# Refining a nanobody against ribosomal protein L17

The target is L17, a protein of the bacterial 50S ribosomal subunit. The site is a helical surface with exposed leucine and isoleucine, bordered by loops, strands and many basic side chains.

Target sequence: MRHRVSGYKLGRKTGSRKALYRILLNECIKRGKIRTTMSKAKAVQPKLEKLITLGRKGSVNDKRKAYSIVNNTEITNELFNVVSKRFETRDSGFTRITKLGYRKGDSSHMVELSIIDDITTESTENENEDE

Starting nanobody: EVQLVESGGGLVQPGGSLTLSCAASGFTVSDYLMAWYRQAPGKKRELVAFIDGDDETMYMDSVKGRFTISRDNAKNSVYLQMNSLRAEDTAVYYCAAYTDDYPGPSWGQGTLVTVSS

A model of the two together, with the target as the first chain:
Amino acid sequence: MRHRVSGYKLGRKTGSRKALYRILLNECIKRGKIRTTMSKAKAVQPKLEKLITLGRKGSVNDKRKAYSIVNNTEITNELFNVVSKRFETRDSGFTRITKLGYRKGDSSHMVELSIIDDITTESTENENEDE
Amino acid sequence: EVQLVESGGGLVQPGGSLTLSCAASGFTVSDYLMAWYRQAPGKKRELVAFIDGDDETMYMDSVKGRFTISRDNAKNSVYLQMNSLRAEDTAVYYCAAYTDDYPGPSWGQGTLVTVSS
């Protein structure tokens, strides 16, 4: 039996879950990476990918939608003007989860969720493009 | 109905310590994400640390190892222990509670921390 009640969620924690994901998204966009549990990273990763897709599309409506998710003008501008510009030719695969081991105390699986940087394009083993 | 009352700010010398307290009413702190933010003169308000309902904590890099956020459920309060204080820690510190569906948190009034000789 699934852990569902009327409305599914625990109710009183709905705002805190949204706040947690918003904070994690904002920090990841601001800093390029965050460290959290695997379960939280997996919950956040598709939201972060969606935000990058919105920034690649770049319309006014896309920016409003992204703002409604991150609720921060600076983060929205960073996403649209800097972060999403890294991915002009990609349709997906903008982020990476890297395993970090287990947190002492509760044995939570810790990971690093990161946005792939432009350095990736220059680290193709220092090979030149064909002329 | 939701109220947050910060206390513990003050003047402290570099290297010193302070404990900030945030007493909450109208909700149970253990059910929700609680955070400390700060705003230095001329700067934007920024996240310092949070503790969520699963007791997962997060700190900005400049305070990691020096600041500790904690929760006392019996007193319905959240604390920020600040050690090894530096001049750049000077700011108004705000308690924030993420209690419901609204996009922003509920804020306290703020408590001033001044780190100066």

In the starting complex, binder Leu33, Phe50 and Met58 cover target Leu20, Ile23 and Leu24, while binder Asp52 and Glu56 pair with target Lys40. Numbering is sequential along each chain, not by an antibody scheme. All structures and binding changes here are computed predictions, not laboratory measurements. Each design is built on and compared with the current lead, the best so far.

## 1. D54Q and D101N

Binder Asp54, in CDR2, grazes target Lys40, and Asp101, in CDR3, has no lasting contact. The pair is predicted to be neutral and is not kept. Neither new amide engages the target, suggesting that these charges contribute little.

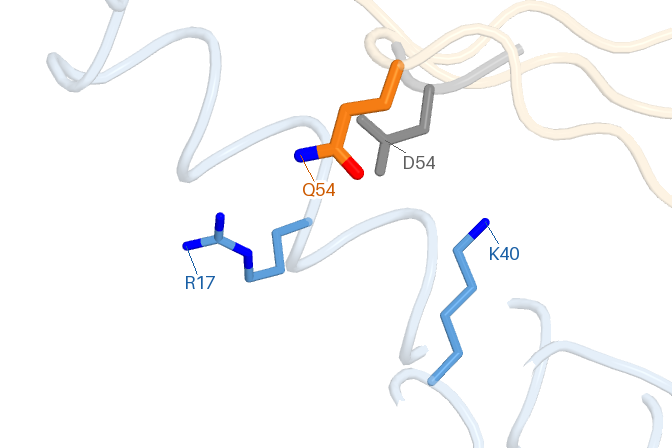
D54Q near target Arg17 and Lys40, with the old side chain gray, the new one orange and target residues blue. Only one of the repeated predictions is pictured each time, with dashes for its possible hydrogen bonds; a bond that most other predictions lack is treated as absent in the text.

## 2. L33P, F50L and D100G

Binder Leu33, in CDR1, rests against target Leu20 and Ile23 and hydrogen-bonds through its backbone to Ser16. Binder Phe50 covers target Leu20, Ile23 and Leu24, while binder Asp100 brushes target Gly15.

This design is a poorer predicted binder and cannot be placed reliably on the target. Proline lacks a backbone NH and leucine is smaller than phenylalanine, so either could disturb the hydrophobic center.

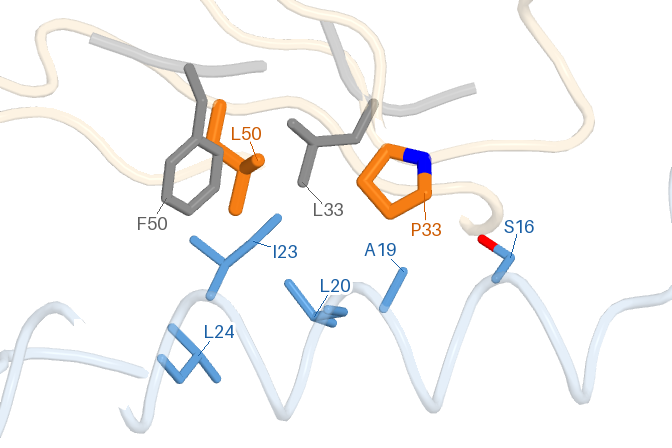
L33P and F50L with target Ser16, Leu20, Ile23 and Leu24.

## 3. L33F and E56K

Binder Leu33, on the hydrophobic patch, now changes alongside Glu56, which hydrogen-bonds to target Thr36 and forms a salt bridge with Lys40. The result is a large predicted loss, with no dependable binding orientation. Lysine probably repels target Lys40, and phenylalanine may crowd the patch.

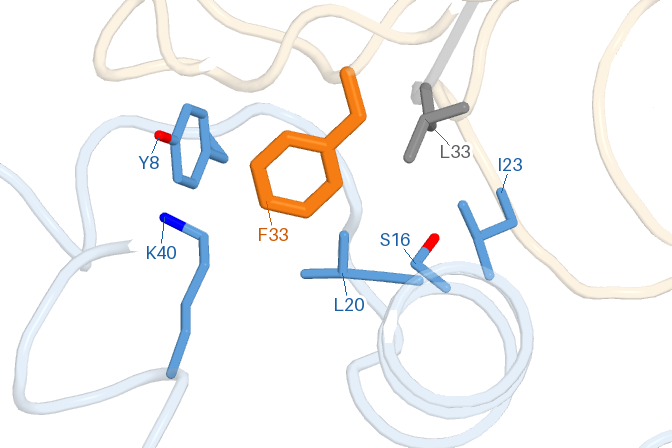
L33F beside target Ser16, Leu20 and Ile23.

## 4. E56T and G104L

Binder Glu56 pairs with target Lys40, and binder Gly104 just reaches target Asn71. Predicted binding is essentially unchanged, so the starting nanobody remains the current lead. The new Thr56 hydrogen-bonds to target Lys40 and Arg103, perhaps offsetting the lost salt bridge. Binder Leu104 finds no regular partner.

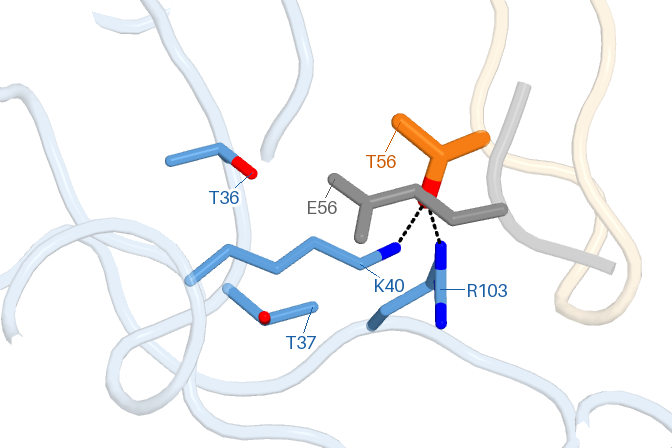
E56T among target Thr36, Lys40 and Arg103.

## 5. M58W, T99H and P105G

Binder Met58, in CDR2, lies against target Leu24, Glu27 and Ile34. In CDR3, Thr99 skims target Arg12, and Pro105 makes no sustained contact. This design is expected to be a much stronger binder and becomes the current lead.

Trp58 sits on target Ile34 and hydrogen-bonds to the backbone of Arg35, while His99 meets target Gly15 and Gly105 stays free. The backbones of framework Arg45 and Leu47 gain hydrogen bonds to target Lys30 and Arg31, respectively, although binder Tyr98 leaves target Ala19. Tryptophan plausibly suits this strand by offering both a broad nonpolar face and an NH donor, but its effect is not isolated.

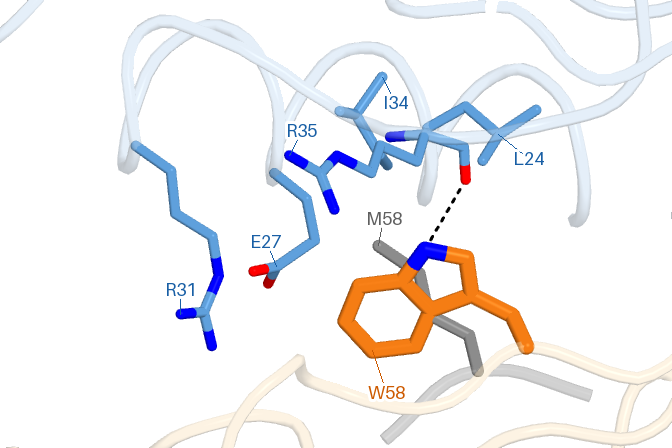
M58W with target Leu24, Glu27, Ile34 and Arg35.

## 6. D31S and D54G

Binder Asp31 forms a salt bridge with target Arg12, and binder Asp54 grazes target Lys13. Together the replacements are predicted to be beneficial, and both carry forward. Ser31 only brushes target Gly15 and Ser16, and Gly54 has no stable contact. With a salt bridge lost, the contacts do not explain the gain.

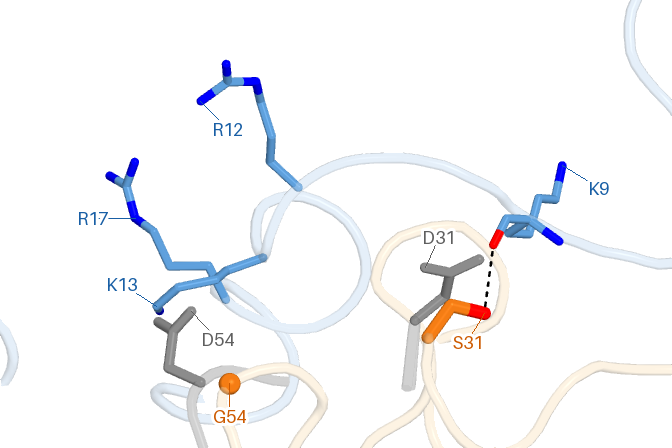
D31S and D54G near target Arg12 and Lys13.

## 7. S31E, G54I and P103L

Binder Ser31 and Gly54 make little or no contact, but Pro103 nestles against target Asn71 and hydrogen-bonds to it through the backbone. The design is a far poorer predicted binder, and its placement is uncertain. Losing proline's rigidity may loosen CDR3, or isoleucine may strain CDR2 where glycine fits.

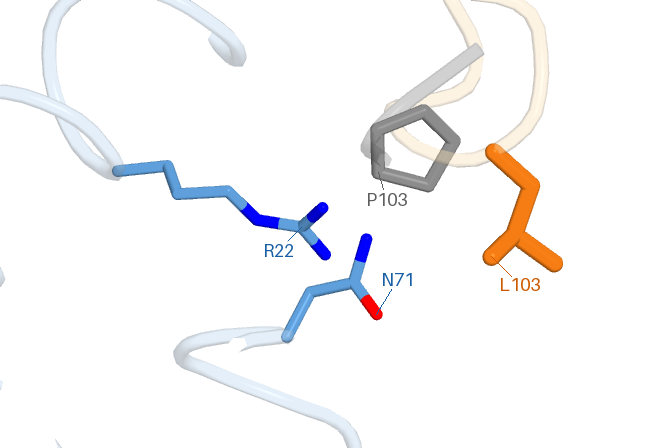
P103L beside target Arg22 and Asn71.

## 8. S31D and E56D

Binder Ser31 lightly touches target Gly15 and Ser16. Binder Glu56 now leans on target Lys40 and pairs with Arg103. A predicted gain makes this design the current lead.

The restored Asp31 merely grazes target Ser16. Asp56 forms salt bridges with both target Lys40 and Arg103, despite the like charge of target Asp106 nearby. The shorter acid may fit better between these basic groups, though either replacement could contribute.

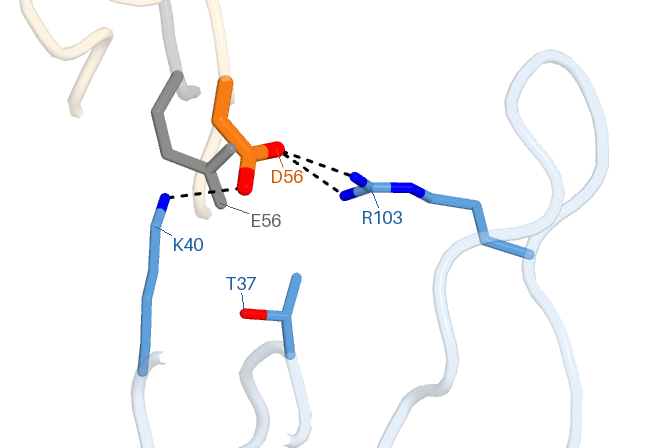
E56D with target Thr37, Lys40 and Arg103.

## 9. D31L and D100Q

Binder Asp31 skims target Ser16, whereas binder Asp100 is by now deeply engaged. It shares a backbone hydrogen bond with target Gly15, fits against Gly15, Ser16 and Lys18, and hydrogen-bonds to the backbone of Arg17, Lys18 and Ala19. The replacements are predicted to be strongly deleterious.

Leu31 reaches target Arg12. Gln100 keeps the bond to target Gly15 but loses those to Arg17 through Ala19. These residues begin a helix, where exposed NH groups welcome a short, negative side chain. Glutamine, longer and neutral, probably caps it poorly.

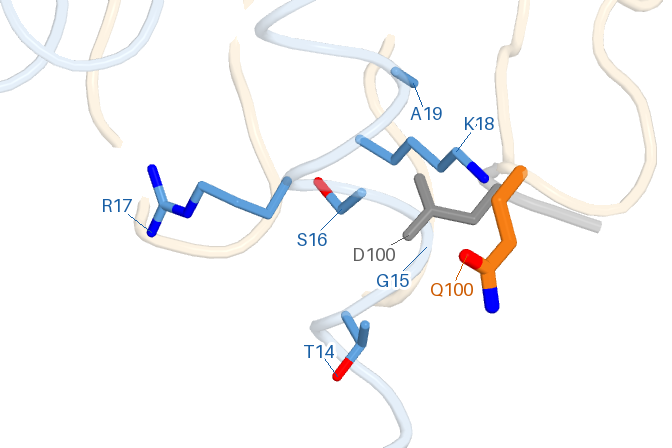
D100Q beside target residues Thr14 to Ala19.

## 10. D100E and P103G

Binder Asp100 caps the target helix, and binder Pro103 holds target Asn71. This design is expected to be a much weaker binder, and no trustworthy complex emerges. Glutamate preserves the charge but may overshoot the cap, while glycine could make CDR3 too flexible.

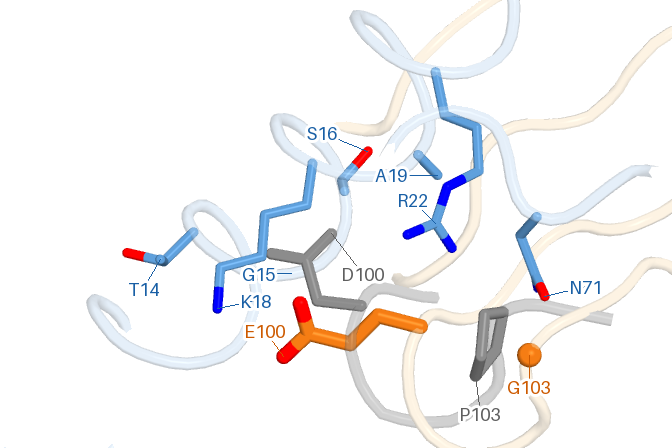
D100E and P103G with target Gly15, Lys18, Ala19 and Asn71.

## 11. Y32N and H99K

Binder Tyr32 has slight contact with target Ser16, as binder His99 does with target Gly15 and Ala19. The outcome is a predicted loss. Both new residues remain marginal, but the nanobody shifts. Despite new contacts from binder Leu33 and Tyr98, Leu47 leaves target Ile23 and Asp100 loses its hold on target Ser16 and Arg17. The harm may therefore be indirect.

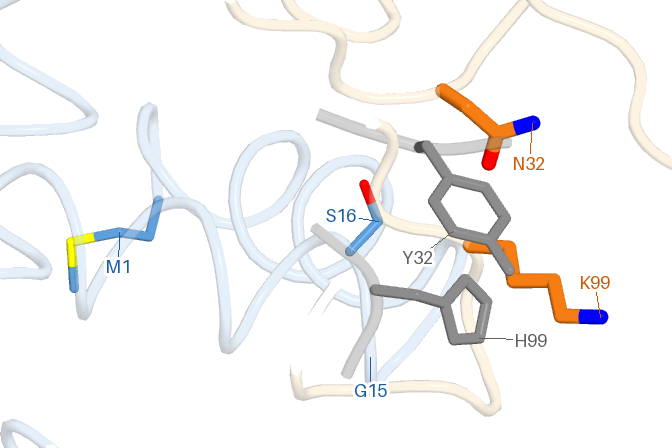
H99K and Y32N near target Gly15 and Ser16.

## 12. T28M, T57E and D100Y

On the binder, Thr28 has no regular partner, Thr57 grazes target Arg103, and Asp100 caps the helix. Replacing them gives a much poorer predicted binder. Met28 and Glu57 add no contacts, and Tyr100, like glutamine, loses the bonds to target Arg17 through Ala19. That is the likeliest cause, and new backbone bonds from binder Leu33 and Gly53 to target Ser16 do not compensate.

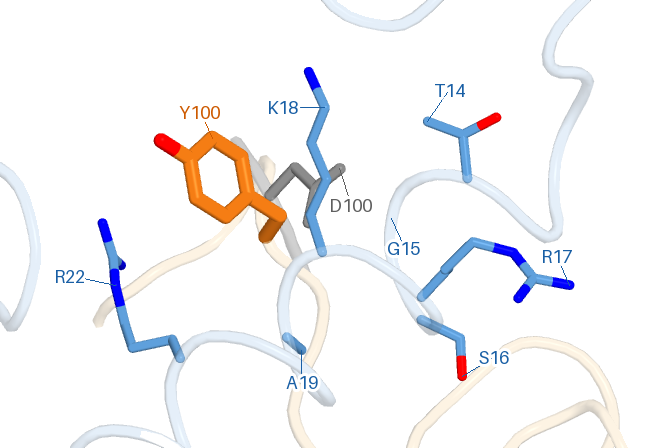
D100Y with target Thr14 to Ala19 and Arg22.

## 13. A35S and D56E

Binder Ala35 just reaches target Ile23, and binder Asp56 bridges target Lys40 and Arg103. A large predicted loss follows, without a reliable arrangement of the partners. This agrees with design 8 in suggesting a preference for aspartate over glutamate, although a hydroxyl beside the hydrophobic patch could also be costly.

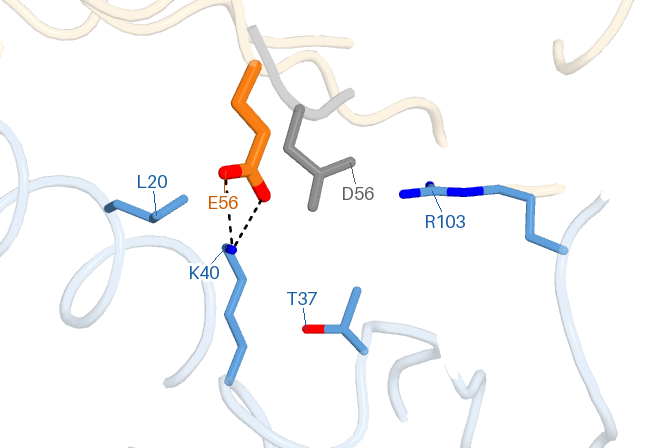
D56E among target Thr37, Lys40 and Arg103.

## 14. W58M, H99S and Y102S

Binder Trp58 engages target Ile34 and Arg35. In CDR3, His99 brushes target Gly15 and Ala19, and Tyr102 has no lasting contact. The combination is predicted to be highly deleterious.

Met58 touches target Leu24 and Ile34 but cannot donate the hydrogen bond to Arg35. Binder Leu47 also loses target Ile23, and Asp56 loses target Arg103, though binder Glu46 pairs with target Arg31. The serines engage as little as their predecessors, which points toward tryptophan's removal as the cause.

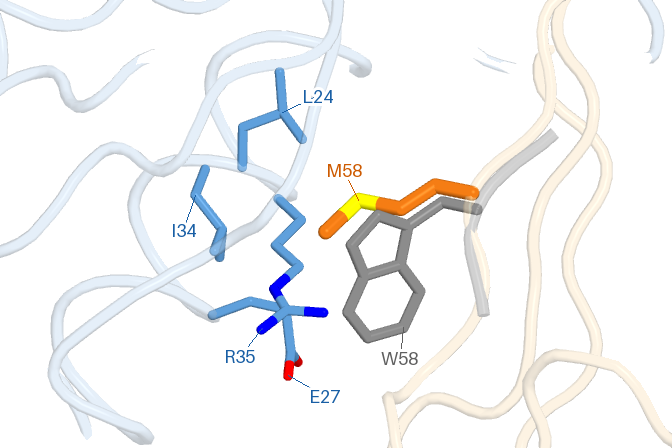
W58M beside target Leu24, Ile34 and Arg35.

## 15. D52Y, G54D and H99S

On the binder, Asp52 forms a salt bridge with target Lys40, Gly54 is free, and His99 skims target Gly15 and Ala19. The design is predicted to be neutral, so the current lead stays.

The nanobody shifts, with Tyr52 lying against target Leu20 and Lys40, while Asp54 and Ser99 remain peripheral. New packing may balance the salt bridges lost at binder positions 52 and 56. Tolerance of H99S here further implicates W58M in design 14.

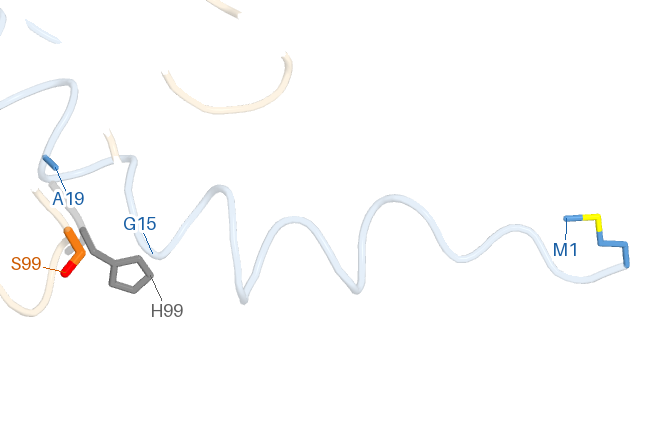
H99S near target Gly15 and Ala19.

## 16. Y32H, Y102D and G104D

On the binder, Tyr32 grazes target Ser16, Tyr102 lacks a steady partner, and Gly104 brushes target Asn71. This is a better predicted binder and becomes the current lead. Asp104 hydrogen-bonds to target Asn71, while His32 and Asp102 add no contacts. The new bond may help, as may extra negative charge facing a basic protein.

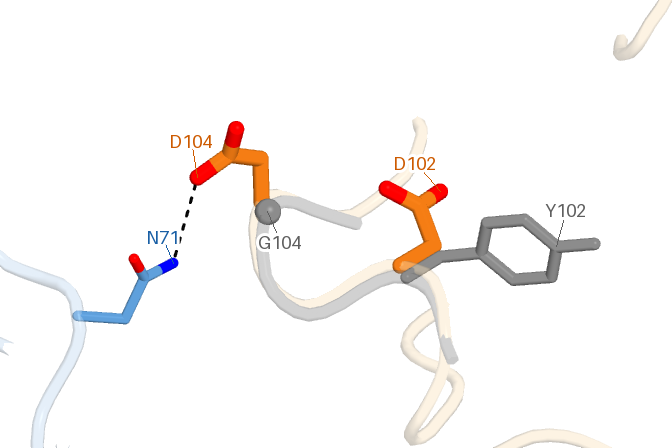
G104D and Y102D with target Asn71.

## 17. F50A and D100E

Binder Phe50 covers target Leu20, Ile23 and Leu24, and binder Asp100 caps the same helix. The design is expected to be a weaker binder.

Ala50 hardly reaches the patch. Glu100 gains a salt bridge with target Lys18 but loses the capping bonds. As the nanobody shifts, its Asp52 parts from target Lys40 and its Asp56 from target Arg103. Both lost packing and the lost cap could be responsible.

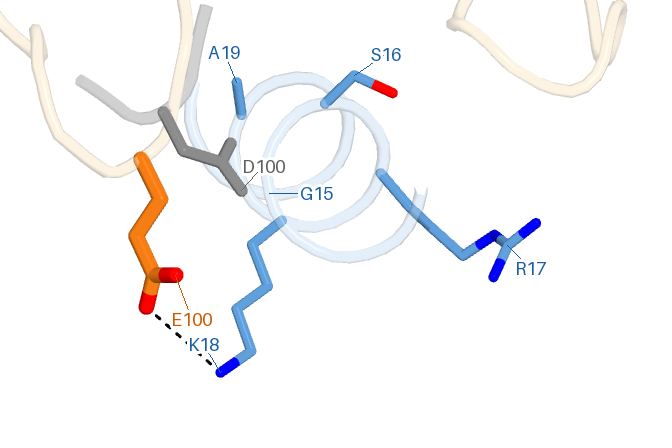
D100E beside target residues Gly15 to Ala19.

## 18. F50Y and D100S

Binder Phe50, on the hydrophobic patch, and Asp100, at the start of the target helix, change together again. The predicted loss is large, and the complex is too uncertain to interpret. Tyrosine may bury a hydroxyl among nonpolar groups, and serine lacks aspartate's charge and reach.

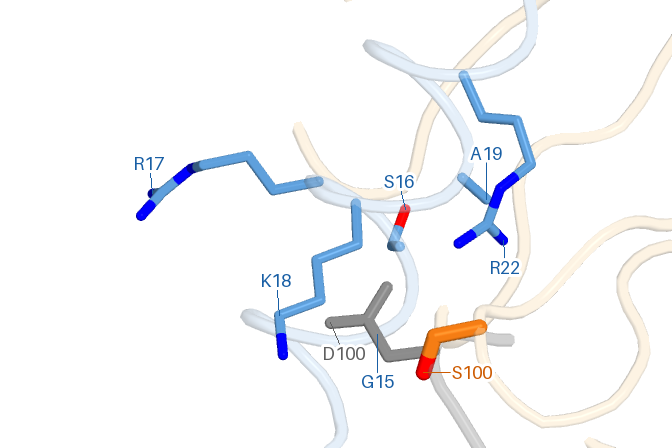
D100S with target Gly15 to Ala19 and Arg22.

## What L17 wants from a binder

Design 16 is the best overall, with a confidently modelled interface and much better predicted binding than the start. It carries Y32H, D54G, E56D, M58W, T99H, Y102D, G104D and P105G.

Final sequence: EVQLVESGGGLVQPGGSLTLSCAASGFTVSDHLMAWYRQAPGKKRELVAFIDGGDDTWYMDSVKGRFTISRDNAKNSVYLQMNSLRAEDTAVYYCAAYHDDDPDGSWGQGTLVTVSS

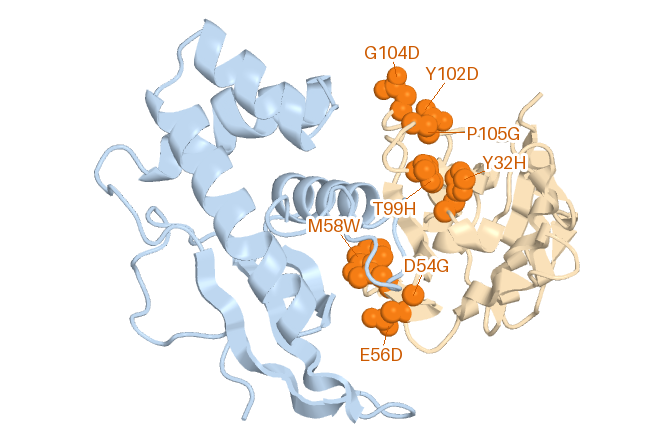
The final complex, with the target pale blue, the binder pale orange and side chains that differ from the start as orange spheres.

The predictions favor a nonpolar center, with binder Leu33, Leu47 and Phe50 covering the target helix around Leu20, Ile23 and Leu24. Beside it, they favor tryptophan at binder position 58, which both covers target Ile34 and bonds to the backbone of Arg35.

Around this center, short acids fare well. Binder Asp100 caps the target helix at Arg17 through Ala19, and every design replacing it is a poorer predicted binder, even with glutamate. Binder Asp56 pairs with target Lys40 and Arg103, while Pro103 and Asp104 in CDR3 hold target Asn71. Binder position 52 seems more permissive, accepting aspartate or tyrosine.

Because replacements always come in groups, these individual preferences remain inferences. Taken together, the predictions argue against disturbing the helix cap, resizing the nonpolar center or making it polar, placing a positive charge opposite target Lys40, and removing binder Trp58 or Pro103.